# Side-chain changes in a nanobody designed against a mobile element protein

The target is a mobile element protein from Methanosarcinaceae.

Target sequence: MDDSKEYQLYLEALDEENSAWKRRTAVKRLSEFKTEESLYYLNELIVDRYCIVPDWLKTIAREYYVCLCLEFL

Starting nanobody (VHH), numbered sequentially along the chain: QVQLVESGGGSVQAGGSLRLSCAASGSIFIILAMGWYRQAPGKQRELVAAIAPYGSTKYADFVKGRFTISRDNAKNTVYLQMNSLKPEDTAVYYCKALARRRDNPGRLYYYWGQGTQVTVSS

All structures and binding outcomes described here come from computational prediction, not from measurement.

(1) I28D + P53E in the binder is predicted to leave binding about as it is in the starting design, which remains the incumbent. In CDR2, P53 rests against target C69, whereas E53 forms a hydrogen bond with target Y65, so one interaction may compensate for the other. Position 28, in CDR1, makes no consistent contact as either isoleucine or aspartate.

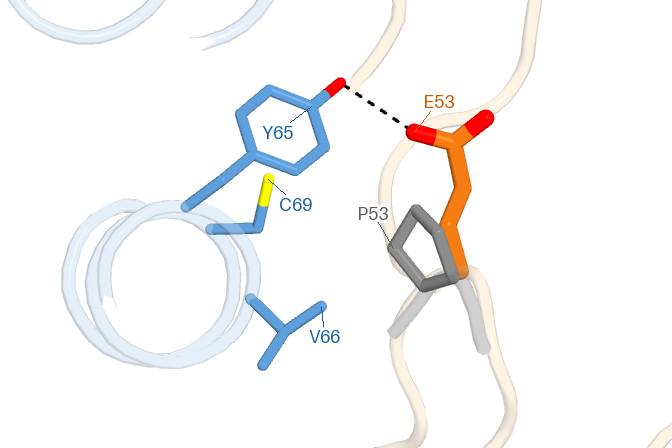
P53E beside target Y65, V66 and C69, with the old side chain in gray, the new one in orange and target residues in blue. Here and below, any dashes link polar atoms that lie close in one sampled model; the text goes by what most predictions agree on, which may be fewer bonds.

(2) Under I28D + L32F + R107D, the modelled interface becomes weaker than the incumbent's. In CDR1, F32 keeps the leucine's contacts with target L39 and C69 but loses Y65. In CDR3, R107 only grazes target E36, and D107 brings a negative charge close to that acidic residue. Repulsion and poorer packing are both plausible causes, and this design cannot separate them.

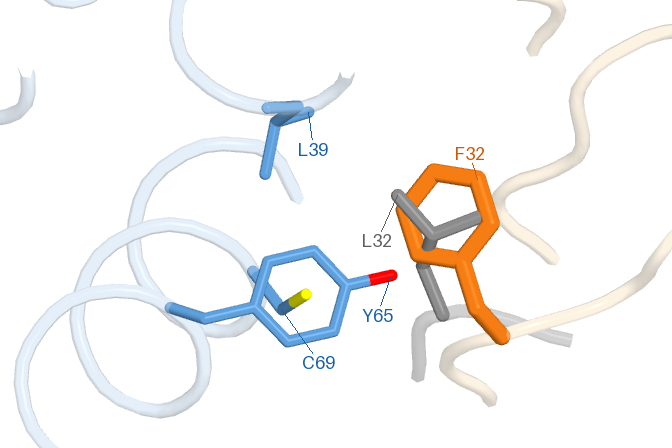
L32F with target L39, Y65 and C69.

(3) The affinity prediction for R107N shows no real departure from the incumbent. Arginine and asparagine both lie at the fringe of the interface, scarcely reaching target E36. A positive charge therefore seems unnecessary at binder position 107, where a neutral polar side chain serves about as well. The mutation is not retained.

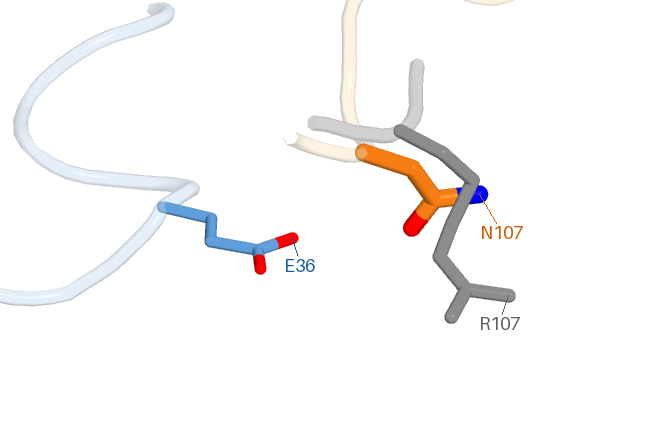
R107N near target E36.

(4) What A33M + Y110M does to predicted binding is reduce it sharply. In the incumbent, the small A33 of CDR1 fits against target C69 and L73, while Y110 of CDR3 lies on target F72 and L73 and hydrogen-bonds to the F72 backbone. The variant cannot be placed reliably on the target, so its contacts are unknown. Methionine may be too large for position 33, although neither mutation is examined alone.

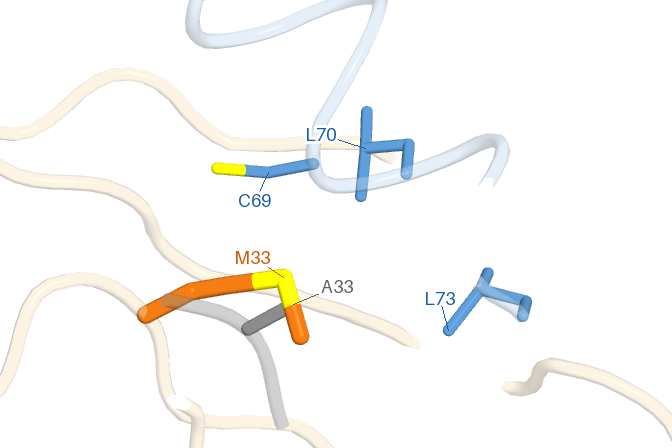
A33M with target C69, L70 and L73.

(5) For R100K + R101Y + G106R, we expect stronger binding than the incumbent's. Of these CDR3 mutations, G106R alters the contacts most. Glycine merely brushes target E36, whereas arginine forms salt bridges with target D2 and E37, lies against E37 and Y40, and hydrogen-bonds to Y41. Its long chain and positive tip appear well matched to this acidic and aromatic patch. Binder position 100 stays marginal and position 101 has no stable contact, making R106 the likeliest contributor, though it is not isolated. All three mutations pass into the new incumbent.

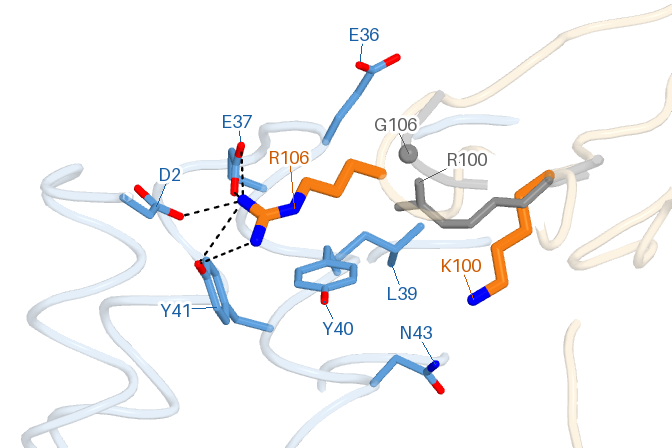
G106R and R100K with target D2, E36, E37, L39, Y40, Y41 and N43.

(6) Y54F + R106G in the binder weakens computed binding. Restoring glycine removes the salt bridges to target D2 and E37, along with the contacts to Y40 and Y41. In CDR2, F54 keeps the tyrosine's contact with target R62 and adds I46 and V66. Since packing there broadens, the loss of the binder's arginine is the more probable cause of the decline.

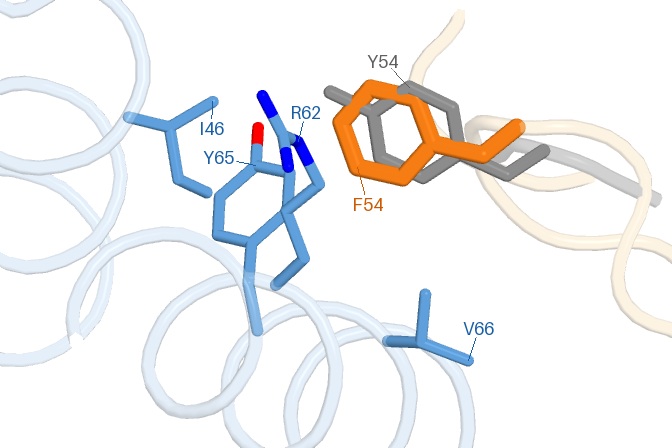
Y54F among target I46, R62, Y65 and V66.

(7) Under G35S + A50Y + L108E, the interface is predicted to become much weaker. In the incumbent's CDR3, L108 sits against target E36, L39 and F72 and makes a backbone hydrogen bond to E36. Binder G35 lightly touches target L73, as A50 does L70 and L73. No dependable bound structure emerges for the variant, so any explanation is conjecture: E108 might be repelled by target E36, and the larger residues at 35 and 50 might crowd the target's C-terminal end.

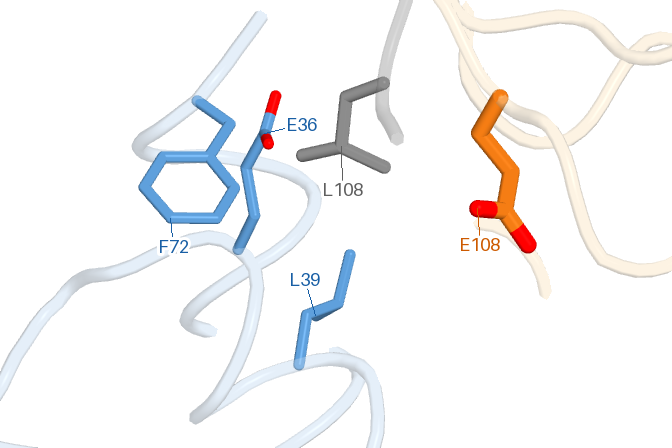
L108E with target E36, L39 and F72, the variant superimposed on the earlier design's pose.

(8) Predicted affinity for A52D shows a large decline from the incumbent. A52, in CDR2, contacts target L70, and aspartate reaches both V66 and L70. This puts a carboxylate against two hydrophobic side chains, probably at the cost of shedding water without gaining a charged partner. The disturbance also spreads: binder P53 loses its packing with target Y65 and C69, and binder L108 its backbone hydrogen bond to target E36.

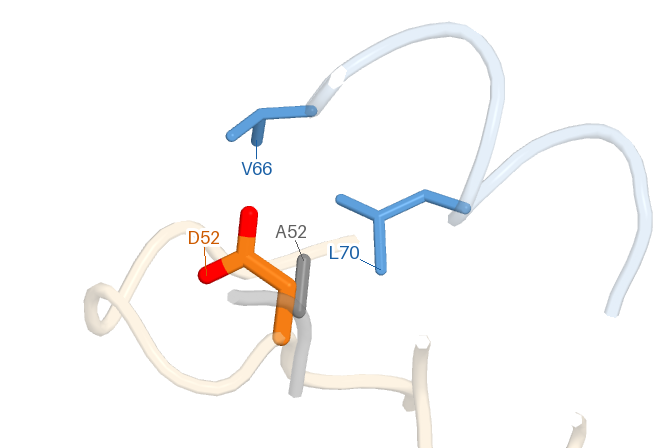
A52D beside target V66 and L70.

(9) The effect of Y54L on modelled binding is to reduce it. Tyrosine lies against target R62, while leucine contacts V66 instead. The neighbouring binder residue P53 comes away from target Y65 and C69, although binder L32 picks up C69. The longer aromatic side chain may be needed to reach R62 and keep CDR2 seated on this helix.

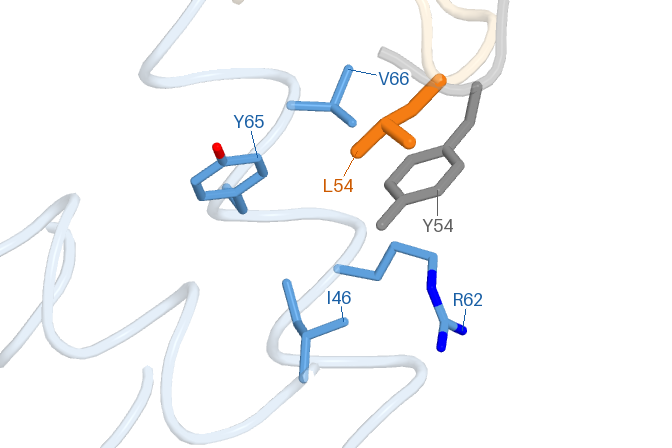
Y54L among target I46, R62, Y65 and V66.

(10) For Y110T, we expect binding to be stronger than the incumbent's. The binder's tyrosine rests on target F72, whereas threonine hardly reaches it, and no new contact appears elsewhere. The contacts thus do not explain the gain, though it can be assigned to this single mutation. T110 joins K100, Y101 and R106 in the incumbent.

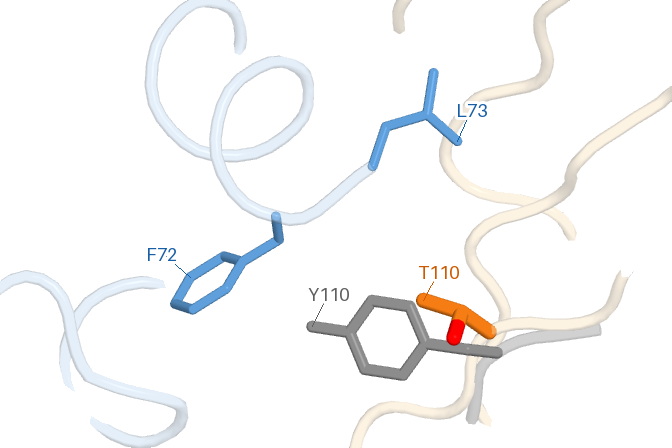
Y110T near target F72 and L73.

(11) M34I + Y54N + R106H in the binder greatly weakens predicted binding. H106 keeps a contact with target Y40 and hydrogen-bonds to N43 and E44, but lacks the arginine's salt bridges to D2 and E37 and its hydrogen bond to Y41. A shorter, mostly neutral histidine may be a poor substitute here. Binder N54 also exchanges target R62 for V66, and binder P53 loses its packing, as happens with Y54L, so both loops could contribute. Binder position 34 remains only just in reach of target L73.

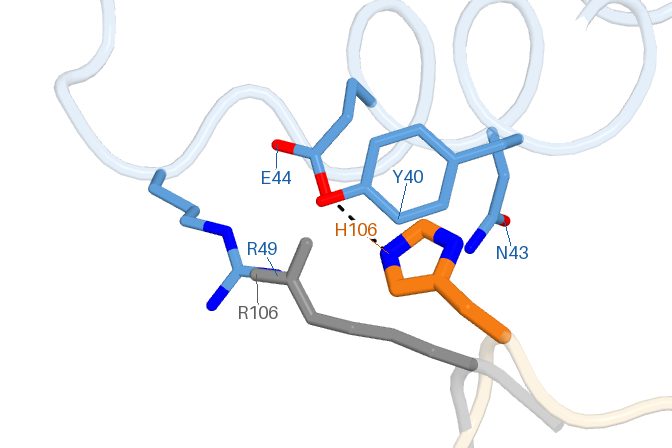
R106H with target Y40, N43, E44 and R49, the old binder superimposed on the new pose.

(12) Under S56D + P105G + L108F, the computed interface becomes weaker. Binder F108 preserves the leucine's interactions with target E36 and L39 but loses F72. G105 gives up most of the proline's contact with target Y40, and the adjacent R106 loses its salt bridge to target E37, perhaps because glycine loosens the loop. In CDR2, D56 sets a charge against the hydrophobic target V66, which serine only skims. Any of the three could be responsible.

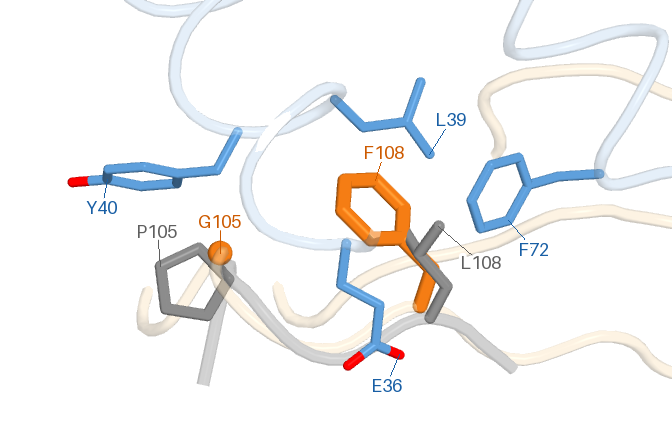
L108F and P105G with target E36, L39, Y40 and F72.

(13) The affinity prediction for G35F + L108V + T110V falls far below the incumbent's. The variant has no trustworthy placement, leaving only the old contacts to reason from. Binder G35 lies at the edge of target L73, where a phenyl ring may not fit, and valine may be too short to span target E36, L39 and F72 as L108 does. Binder T110 has little contact with F72 to lose.

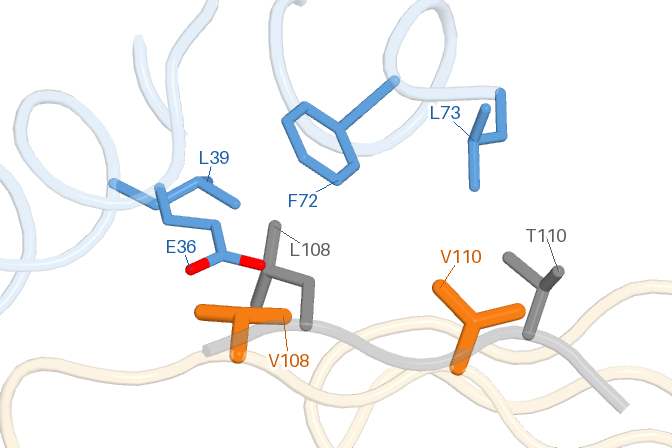
L108V and T110V with target E36, L39, F72 and L73.

(14) What I28G + S56V does to predicted binding is improve it. V56 settles against target V66, which serine scarcely meets, and binder Y54 gains a contact with the same residue. Pairing two hydrophobic side chains is a reasonable explanation. Binder position 28 has no lasting target contact before or after, but glycine could act indirectly through the shape of CDR1, so the credit cannot be divided. Both mutations enter the incumbent.

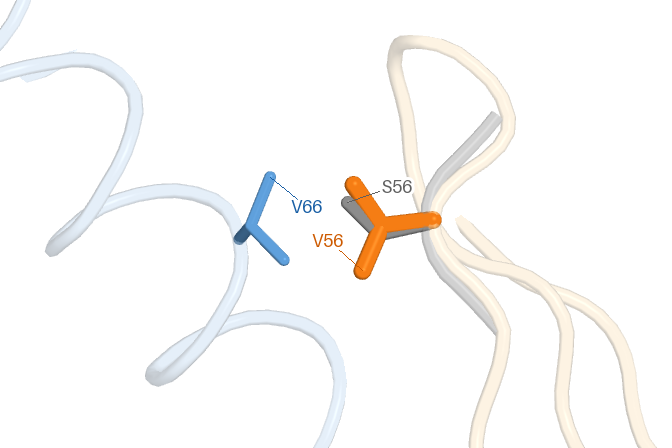
S56V beside target V66.

(15) For R107P + L108Y, we expect weaker binding than the incumbent's. Like phenylalanine at this position, binder Y108 maintains the interactions with target E36 and L39 while losing F72, which suggests that a flat ring fits less well than branched leucine. Binder position 107 remains peripheral to E36, but proline may constrain the loop, and the neighbouring R106 loses its hydrogen bond to target Y41.

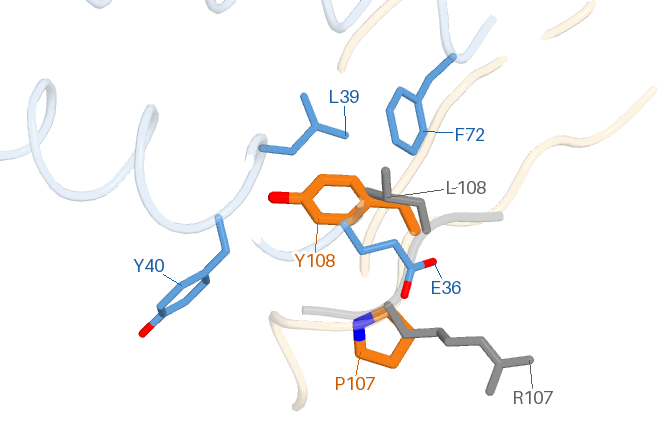
L108Y and R107P with target E36, L39, Y40 and F72.

(16) V56S + A99V in the binder leaves modelled binding essentially as it is, and the incumbent stands. Serine surrenders most of the packing against target V66, while position 99, in CDR3, makes no persistent contact with either side chain. Unless V99 compensates indirectly, the contact made by V56 is worth little, which cautions against crediting it with the gain in design 14.

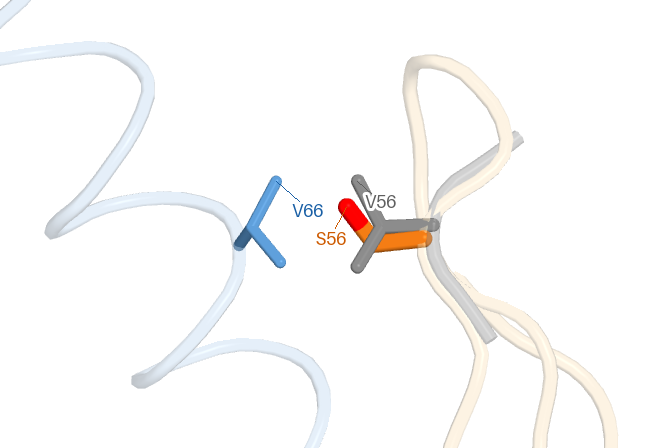
V56S beside target V66.

(17) Under A52L, the predicted interface becomes neither stronger nor weaker, and alanine is retained. Leucine contacts target V66 as well as L70, and binder Y54 gains a contact with target Y65. Aspartate, which is of broadly similar size, also reaches V66 and L70 yet fares far worse in design 8. The comparison points to charge, more than bulk, as the liability at position 52.

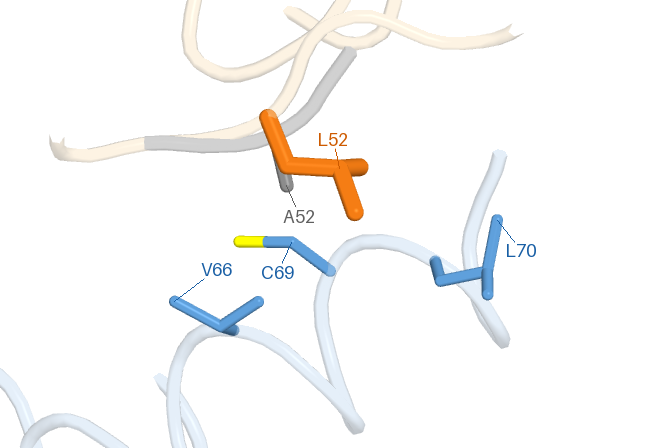
A52L with target V66, C69 and L70.

(18) Computed affinity for P53A + L98I + L108Y shows a steep decline from the incumbent. A53 loses the proline's packing with target Y65 and C69 and only brushes V66. In CDR3, I98 contacts target F72 and L73 where leucine contacts C69 and F72, and Y108 again lacks the F72 contact. Binder L32 and A33 gain contacts with target C69, apparently without making up for these changes. The decline cannot be assigned to any one mutation.

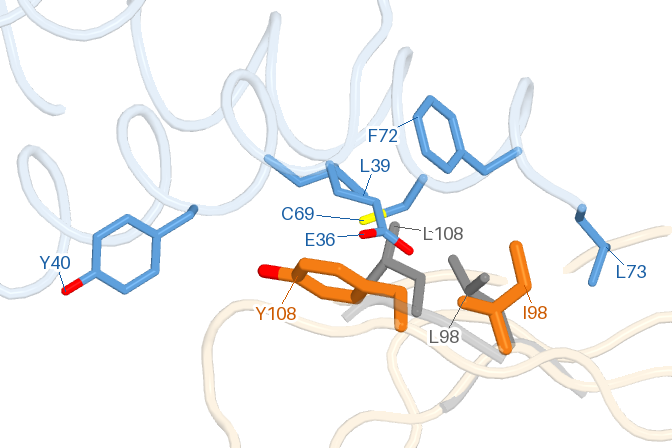
L108Y and L98I with target E36, L39, Y40, C69, F72 and L73.

The best design overall is design 14, which carries I28G + S56V + R100K + R101Y + G106R + Y110T. It is predicted to bind far better than the starting nanobody, and its interface is modelled with confidence.

Final sequence: QVQLVESGGGSVQAGGSLRLSCAASGSGFIILAMGWYRQAPGKQRELVAAIAPYGVTKYADFVKGRFTISRDNAKNTVYLQMNSLKPEDTAVYYCKALAKYRDNPRRLYTYWGQGTQVTVSS

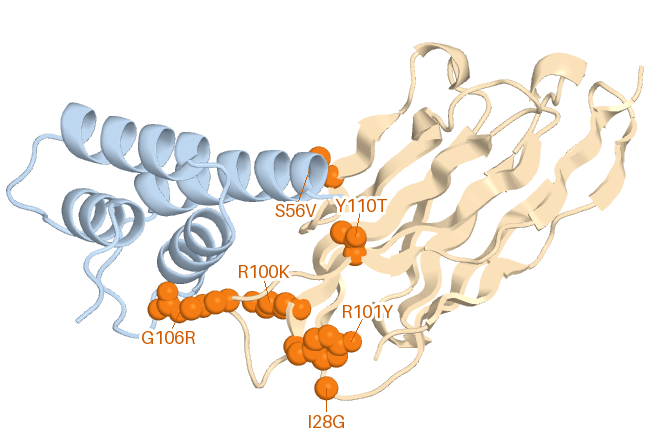
The final complex, with the target in pale blue, the binder in pale orange and side chains that differ from the start as orange spheres.

Against this largely helical site, the predictions favor a binder that combines hydrophobic packing with a well-placed positive charge. In CDR3 they favor arginine at 106, reaching target D2, E37, Y40 and Y41, and leucine at 108, spanning target E36, L39 and F72. Every design that replaces either residue fares worse, although each also carries other mutations. Threonine is preferred to tyrosine at binder position 110, for reasons the contacts do not reveal. Near the target's C-terminus, binder L98 covers C69 and F72, binder A33 rests on L73, and binder Y37 and K96 hydrogen-bond to the L73 backbone, though these last two are never varied.

In CDR2, the predictions favor a nonpolar residue at 52, either alanine or leucine, against target L70, and tyrosine over leucine at 54, against target R62. Binder P53 covers target Y65 and C69, although a design with a hydrogen-bonding glutamate there does about as well. Valine at 56 suits target V66 but may be dispensable.

The clearest thing to avoid is a negative charge at binder position 52. With less certainty, because the mutations occur in combination, the predictions also disfavor acidic residues at 107 or 108 beside target E36, aromatic rings at 108, and bulky replacements for the binder's small residues at 33, 35 and 50.